Substitutions at a nanobody's interface with a Chryseobacterium response regulator

A glutamate projects from a helix of the target, a response regulator receiver domain-containing protein from Chryseobacterium, placing a negative charge beside a largely hydrophobic strand. The starting nanobody meets this glutamate with CDR2 and pairs its CDR3 backbone with the strand. All structures and binding effects described here are predictions and may be mistaken.

Target sequence: MKCIIVNDDSEMRKTIGKLIGHSRGMKLLSVFNSTSEAALFLRDNCVDLVFFDIQMYDVKNLEFIQNISERTFVIYIPEFSPFVNTTKKPQLEQLSESTIAKRFKKGVDEARIFLKLIKKEKPDILDDYFVI

Starting nanobody: QVQLVETGGGLVQAGGSLRLSCAASGSTLGIASMGWFRQAPGKEREFVATITWYLGSTYYADSVKGRFTISRDNGKNMVYLQMHSLKPEDTAIYYCAASRLFLGESPRVANYWGQGTQVTVSS

Here is the predicted structure of the unmutated complex.
């Protein structure tokens, strides 16, 4: 699985990068701190998986997600619990490394099934042969 | 793009049961999860339940745990919400929703919404 990280927190980018490095069959292509830079990369490169958190009520970030190819799986791993932050008193809980790892694993398990279904529908050998 | 259509809403007495259905049509490619939200008059839209599209992992709001069950039939592109032990406070418009993002346990964002179906629970 070819993946990128799009996240505006340097510690979160490092944590996700380590999790990717310890995961079978994953290749980290690049890391971005903005959706603008990530969008340019996605235009020119085939990406299977995006790990996403850029903080948010910004319309540009919603548009970024909407414009990602349907053949790319997108996993949201927030640093904080954003829904608690938007509906409750200003009490932020940073997610623990164990909670981040759990969300990462669940998302990757879903992504592996997604990618198998895409490959089953259009095998790489046939697609490569008929692209020309 | 996916289109979502809810059915199964209606009037039911407290303690009763109801099953909501959501039909997804168009392209479901890239959808990571589907679920249900509800909005009571004068209140903000709130999360009810979600199911992940590929593994079928389920998550529920605390207010509905043990009473509501979400399920799916990916062969028919259908998602269901089975509601039991209904209370007057469950009265709301129920929306089917689908998310482009895999959110795990925090399903507050959805990219696609149905028109909604009214559920009314009388005392």
């Amino acid at each position: 699985m070819k993946c990128i990280i799009v996240n505006d927190d340097s510690e979160m980018r490092k944590t996700i990068g380590k999790l990717i490095g310890h995961s079978r069959g994953m290749k980290l292509l690049s890391v971005f701190n903005s959706t603008s830079e990530a969008a340019l990369f996605l235009r020119d490169n085939c990406v299977d998986l995006v790990f996403f958190d850029i903080q948010m009520y910004d319309v540009k970030n919603l548009e970024f997600i909407q414009n990602i190819s349907e053949r790319t799986f997108v996993i949201y791993i927030p640093e904080f619990s954003p829904f608690v932050n938007t509906t409750k008193k200003p009490q932020l809980e940073q997610l623990s490394e164990s909670t981040i790892a759990k969300r990462f694993k669940k998302g990757v398990d879903e992504a592996r099934i997604f990618l198998k279904l895409i490959k089953k529908e259009k095998p790489d050998i046939l697609d490569d042969y008929f692209v020309i | 793009q996916v289109q979502l259509v809810e059915t199964g809403g209606g009037l039911v007495q407290a303690g009763g049961s109801l099953r909501l259905s959501c039909a997804a049509s168009g392209s479901t490619l890239g959808i990571a999860s589907m679920g249900w939200f509800r909005q009571a008059p004068g209140k903000e839209r709130e999360f009810v339940a979600t199911i992940t599209w590929y593994l079928g992992s389920t998550y529920y709001a605390d207010s509905v745990k043990g009473r509501f069950t979400i399920s799916r039939d990916n062969g028919k592109n259908m998602v269901y919400l089975q509601m039991h032990s209904l209370k007057p406070e469950d009265t709301a418009i129920y929306y089917c929703a689908a998310s482009r993002l895999f959110l795990g346990e925090s399903p507050r964002v959805a990219n696609y919404w149905g028109q909604g179906t009214q559920v009314t629970v009388s005392s």

Numbering is sequential along each chain and follows no antibody scheme. Every substitution is in the nanobody and is made on the current lead, initially the starting sequence.

(1) T52P/L55I/L101Q/L103I alters two loops. T52 and L55 hydrogen-bond to the glutamate, target E110, while L101 lies against target I65, V74 and Y76, and L103 against Y76. The design comes out far behind in the prediction. No reliable pose emerges; losing the hydroxyl at 52 and placing an amide among hydrophobic residues are both plausible causes.

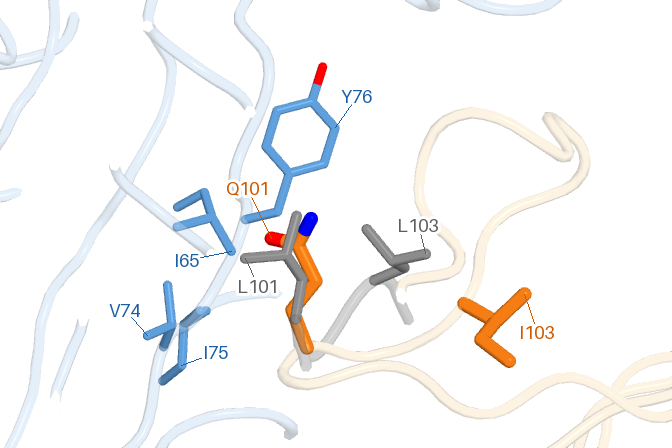
L101Q/L103I is laid onto the earlier pose, with old side chains gray, new ones orange and target I65, V74 and Y76 blue. Only one of the repeated predictions is pictured each time, with dashes for its possible hydrogen bonds; the discussion ignores those that don't recur across predictions.

(2) Y54N/G56L/F102M replaces two aromatics and a glycine that grazes target E110. Y54 covers target F73, I113, F114 and L117, while F102 sits between strand and helix, its backbone bonded to target V74 and Y76. Predicted binding is much worse. The nanobody cannot be placed with confidence, perhaps because neither asparagine nor methionine reproduces a ring's broad packing surface.

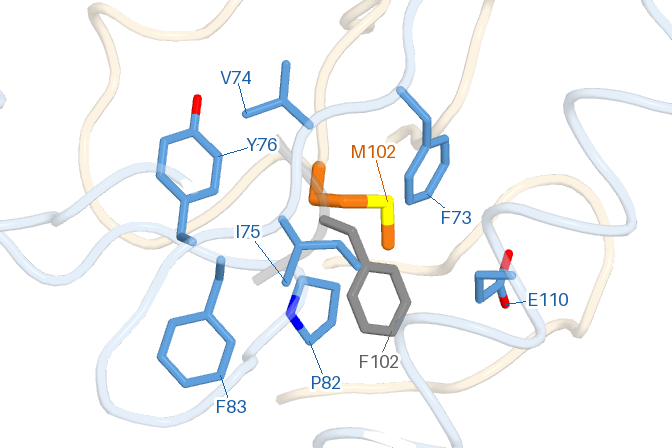
F102M is shown among target F73, V74, I75, Y76 and E110.

(3) T52S/W53P changes two neighbours of target E110, which T52 hydrogen-bonds and W53 only brushes. The design is superior by the score and becomes the current lead. S52 keeps the bond, and S52, P53 and Y54 all pack against E110, although CDR1 loses its hydrogen bonds to target E70 and Y54 leaves F73. The smaller pair may fit the loop more closely around the glutamate.

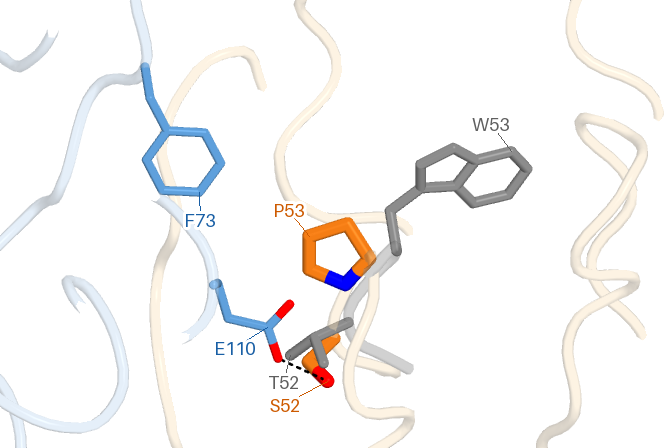
T52S/W53P is shown beside target F73 and E110.

(4) In G30N/F102V/R108N, the outgoing G30 lightly touches target E70, F102 bridges strand and helix, and R108 rests on target F83. The combination is predicted to be strongly deleterious. There is no dependable pose, but valine may be too short to span the space that phenylalanine fills.

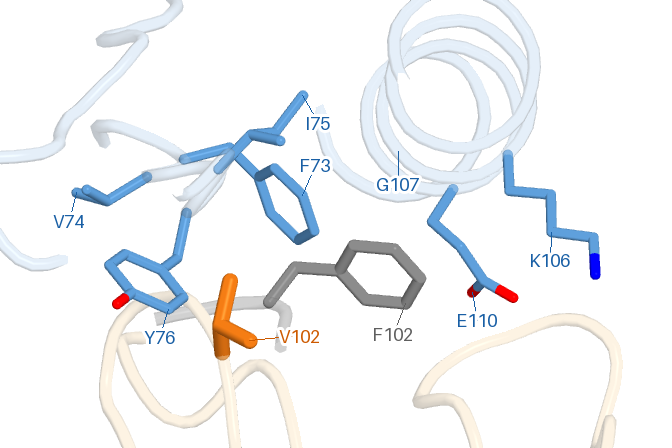
F102V is overlaid on the earlier pose near target F73, K106, G107 and E110.

(5) S52T/R108A restores threonine where serine bonds to target E110 and truncates the arginine lying on target F83. This design is far inferior by the score, and its placement is uncertain. Threonine makes that bond in the starting nanobody, so any penalty from it may depend on the adjacent P53; the alanine could equally be responsible.

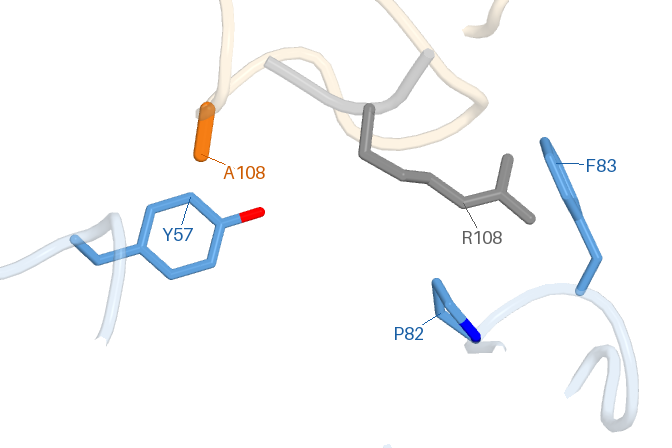
R108A is overlaid on the earlier pose near target Y57, P82 and F83.

(6) L55S/F102L exchanges the leucine against target D109, E110 and I113 and the phenylalanine on the strand. The result is predicted to bind much worse. In a shifted pose, S55 hydrogen-bonds to E110 but lacks the leucine's packing, and L102 touches target F80 and E110 without pairing with V74 and Y76. The original side chains probably help hold the backbone in register.

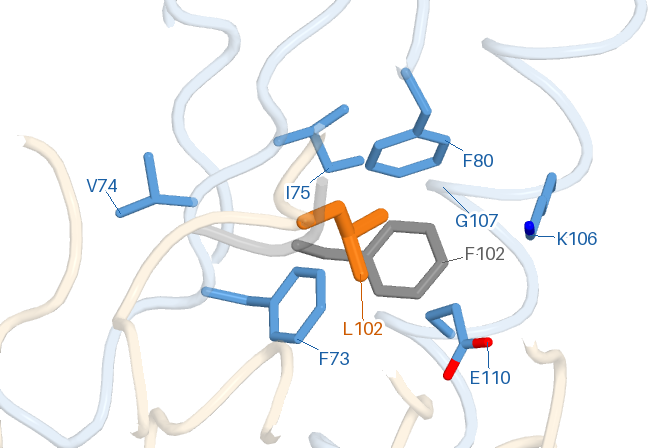
F102L is shown with target F73, V74, F80 and E110.

(7) G30R/A32M/R100F/E105Y enlarges two small residues beside target E70 and F73 and replaces two charged ones. R100 hydrogen-bonds to the backbone of target I68, S69 and T72, and E105 forms a salt bridge with target K106. The prediction puts this design far behind. No pose is trustworthy, though the aromatic replacements cannot reproduce those polar interactions, and CDR1 may be crowded.

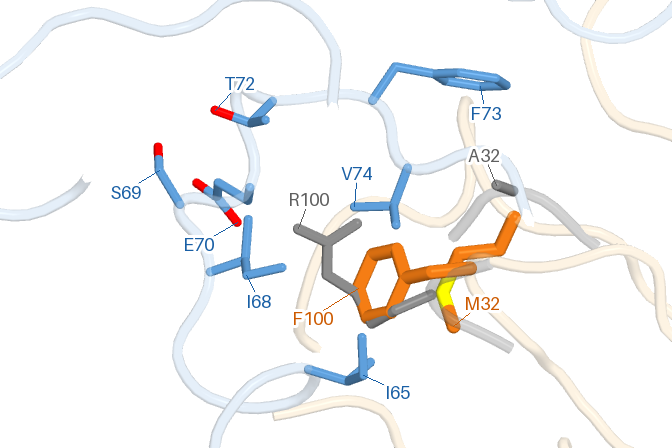
R100F/A32M is overlaid on the earlier pose near target I68, S69, T72 and F73.

(8) A32G/Y54G/F102R/E105D involves A32 on target F73, Y54 on the helix, F102 on the strand and E105 opposite target K106. By the score it is greatly inferior. The model settles on no clear pose, plausibly because much nonpolar surface disappears while a charge enters the phenylalanine's site.

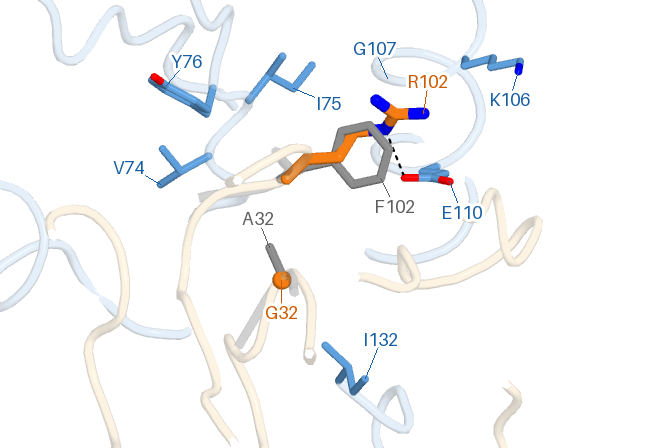
F102R/A32G is shown with target V74, I75, Y76 and E110.

(9) S52T/P53R/R108E/N111D changes the pair on target E110, the arginine on F83 and an asparagine skimming I65 and Q66. The design is predicted to bind worse. It docks differently: T52 lies on target F83, R53 has no stable partner, E108 hydrogen-bonds to target Y57, and D111 grazes Q66. Disturbing the fit around E110 may prompt this rearrangement.

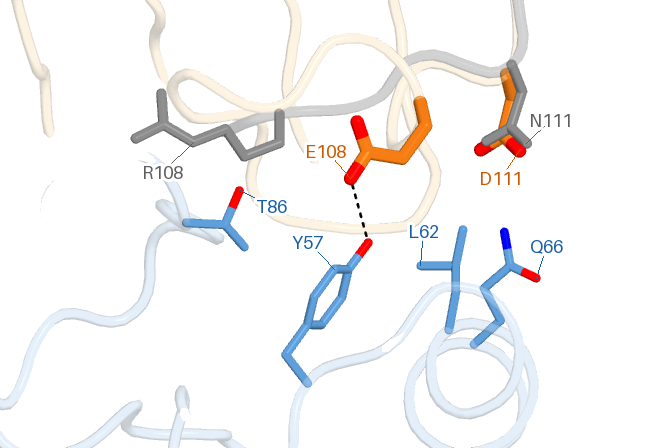
R108E/N111D is shown near target Y57, L62 and Q66, with the old binder laid onto the new pose.

(10) Y59V/L101V/L103S/N111F replaces L101, against target M56, I65, V74 and Y76, and L103, against Y76. Y59 only just reaches target K106, as N111 does I65 and Q66. The design comes out ahead in the prediction and is the new current lead. F111 spreads over target M56, L62, I65 and Q66; V101 keeps I65, V74 and Y76, S103 keeps Y76, and V59 makes no lasting contact. F102 loses target I75. Covering the hydrophobic patch with a ring is a likely gain, though no substitution is isolated.

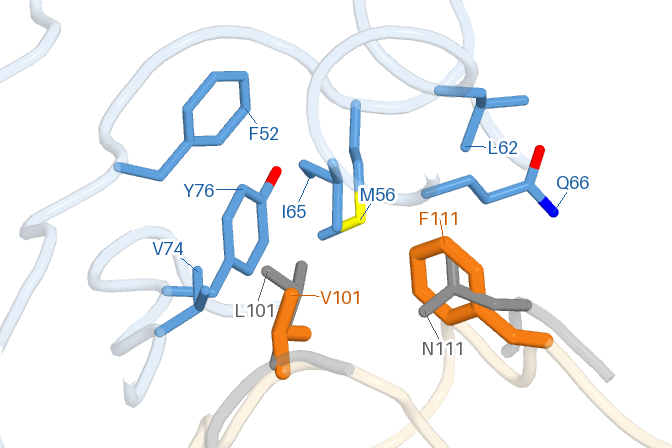
L101V/N111F is shown with target M56, L62, I65, Q66, V74 and Y76.

(11) G30A/L55P/R108K/F111L affects G30 near target E70, L55 on the helix, R108, now on target F80, and F111 on its patch. The predicted effect is severely deleterious. No convincing pose results. Proline lacks the amide hydrogen that L55 probably donates to E110, which offers one explanation.

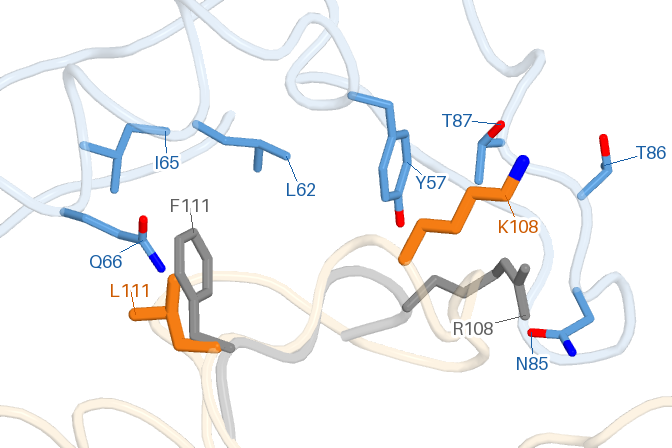
R108K/F111L is overlaid on the earlier pose near target Y57, L62, I65 and Q66.

(12) G30P/S52V/V101D/V109L alters G30 near target E70, S52 bonded to E110, V101 on I65, V74 and Y76, and V109 on M56. Modelled binding is far worse, with the pose unresolved. Valine cannot supply serine's hydrogen bond, and burying aspartate against nonpolar residues is probably costly.

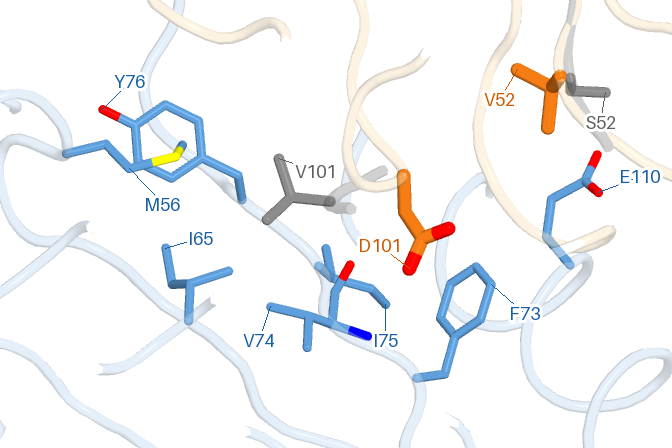
V101D/S52V is overlaid on the earlier pose near target I65, V74, Y76 and E110.

(13) T28L/S57D/R108F changes two residues without persistent target contacts and the arginine on target F80. The set is predicted to be beneficial and passes into the current lead. Neither L28 nor F108 holds a contact, and D57 lies near the like charge of E110, so their own contacts do not explain the gain. The effect may be indirect, since nanobody S106 gains a hydrogen bond to target R103 and P107 meets target P82.

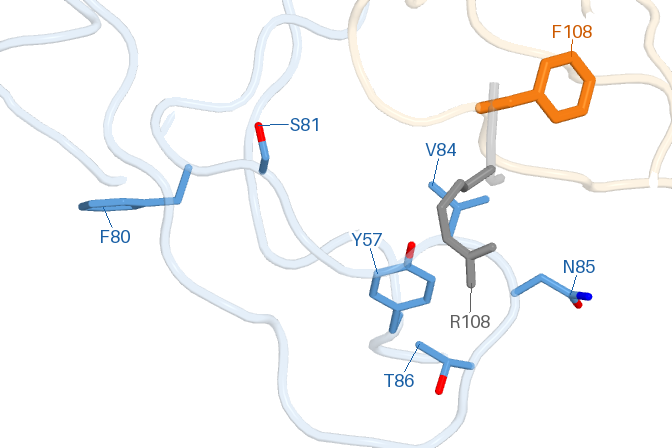
R108F is shown with target Y57, F80, S81 and V84.

(14) S33G/V101I/F108G/F111L puts glycine at two positions without steady contacts and changes V101, on target M56, I65, V74 and Y76, and F111, on L62, I65 and Q66. The design is inferior by the score. As the pose shifts, I101 keeps all but M56, while L111 reaches only Q66. Nanobody E105 gains a salt bridge to target R103, but S106 loses R103 and P78, and R100 loses I65. Leucine may cover the patch too poorly, and the glycines may loosen the loops.

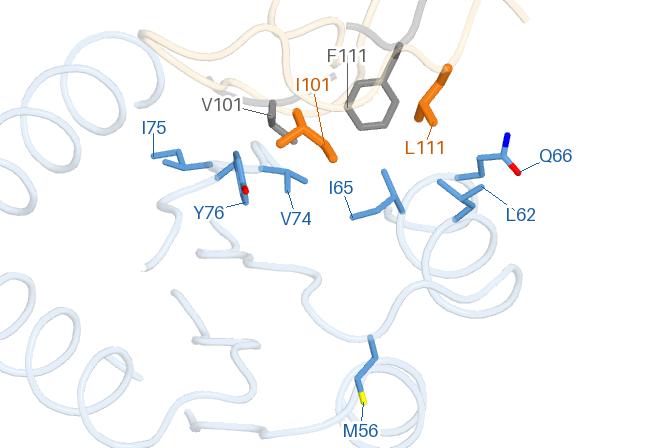
V101I/F111L is shown with target M56, L62, I65, Q66 and V74.

(15) L55H/P107N replaces the leucine on target D109, E110 and I113 and the proline on target P82. It falls far behind in the prediction. H55 retains the leucine's contacts, and N107 bonds to the backbone of target P78 and touches F83, but the pose shifts and nanobody S106 leaves P78. These contacts hardly explain so large a loss; reduced CDR3 rigidity is one possibility.

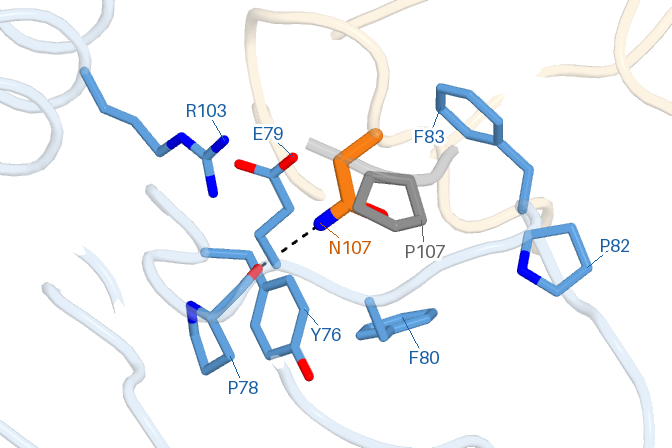
P107N is shown with target P78, P82 and F83.

Design 13 is the best overall and is predicted to bind far better than the start. It carries T52S/W53P, Y59V/L101V/L103S/N111F and T28L/S57D/R108F.

Final nanobody: QVQLVETGGGLVQAGGSLRLSCAASGSLLGIASMGWFRQAPGKEREFVATISPYLGDTVYADSVKGRFTISRDNGKNMVYLQMHSLKPEDTAIYYCAASRVFSGESPFVAFYWGQGTQVTVSS

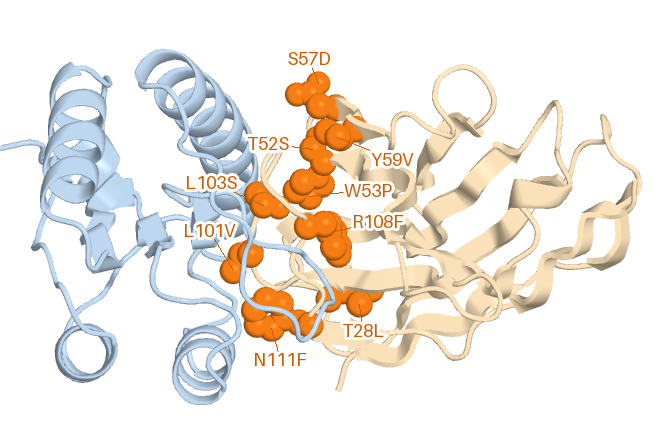
The final complex shows the target in pale blue and the nanobody in pale orange, with side chains that differ from the start as orange spheres.

The predictions favor a binder that surrounds target E110 while pairing with the strand at V74 and Y76. In CDR2, this means a small hydroxyl residue at 52 beside proline at 53, an aromatic at 54, and leucine at 55 with its backbone free to hydrogen-bond. In CDR3, it means arginine at 100 for the target's loop backbone, a compact hydrophobe at 101, phenylalanine at 102, glutamate at 105 facing target K102 and K106, proline at 107, and a ring at 111 over target L62 and I65. Position 103 accepts serine, and 108 need not be arginine. Because the substitutions always come in groups, these preferences remain inferences. The predictions disfavor designs that remove the aromatics at 54, 102 or 111, put a polar or charged residue at 101, or withdraw hydrogen-bond donors from target E110.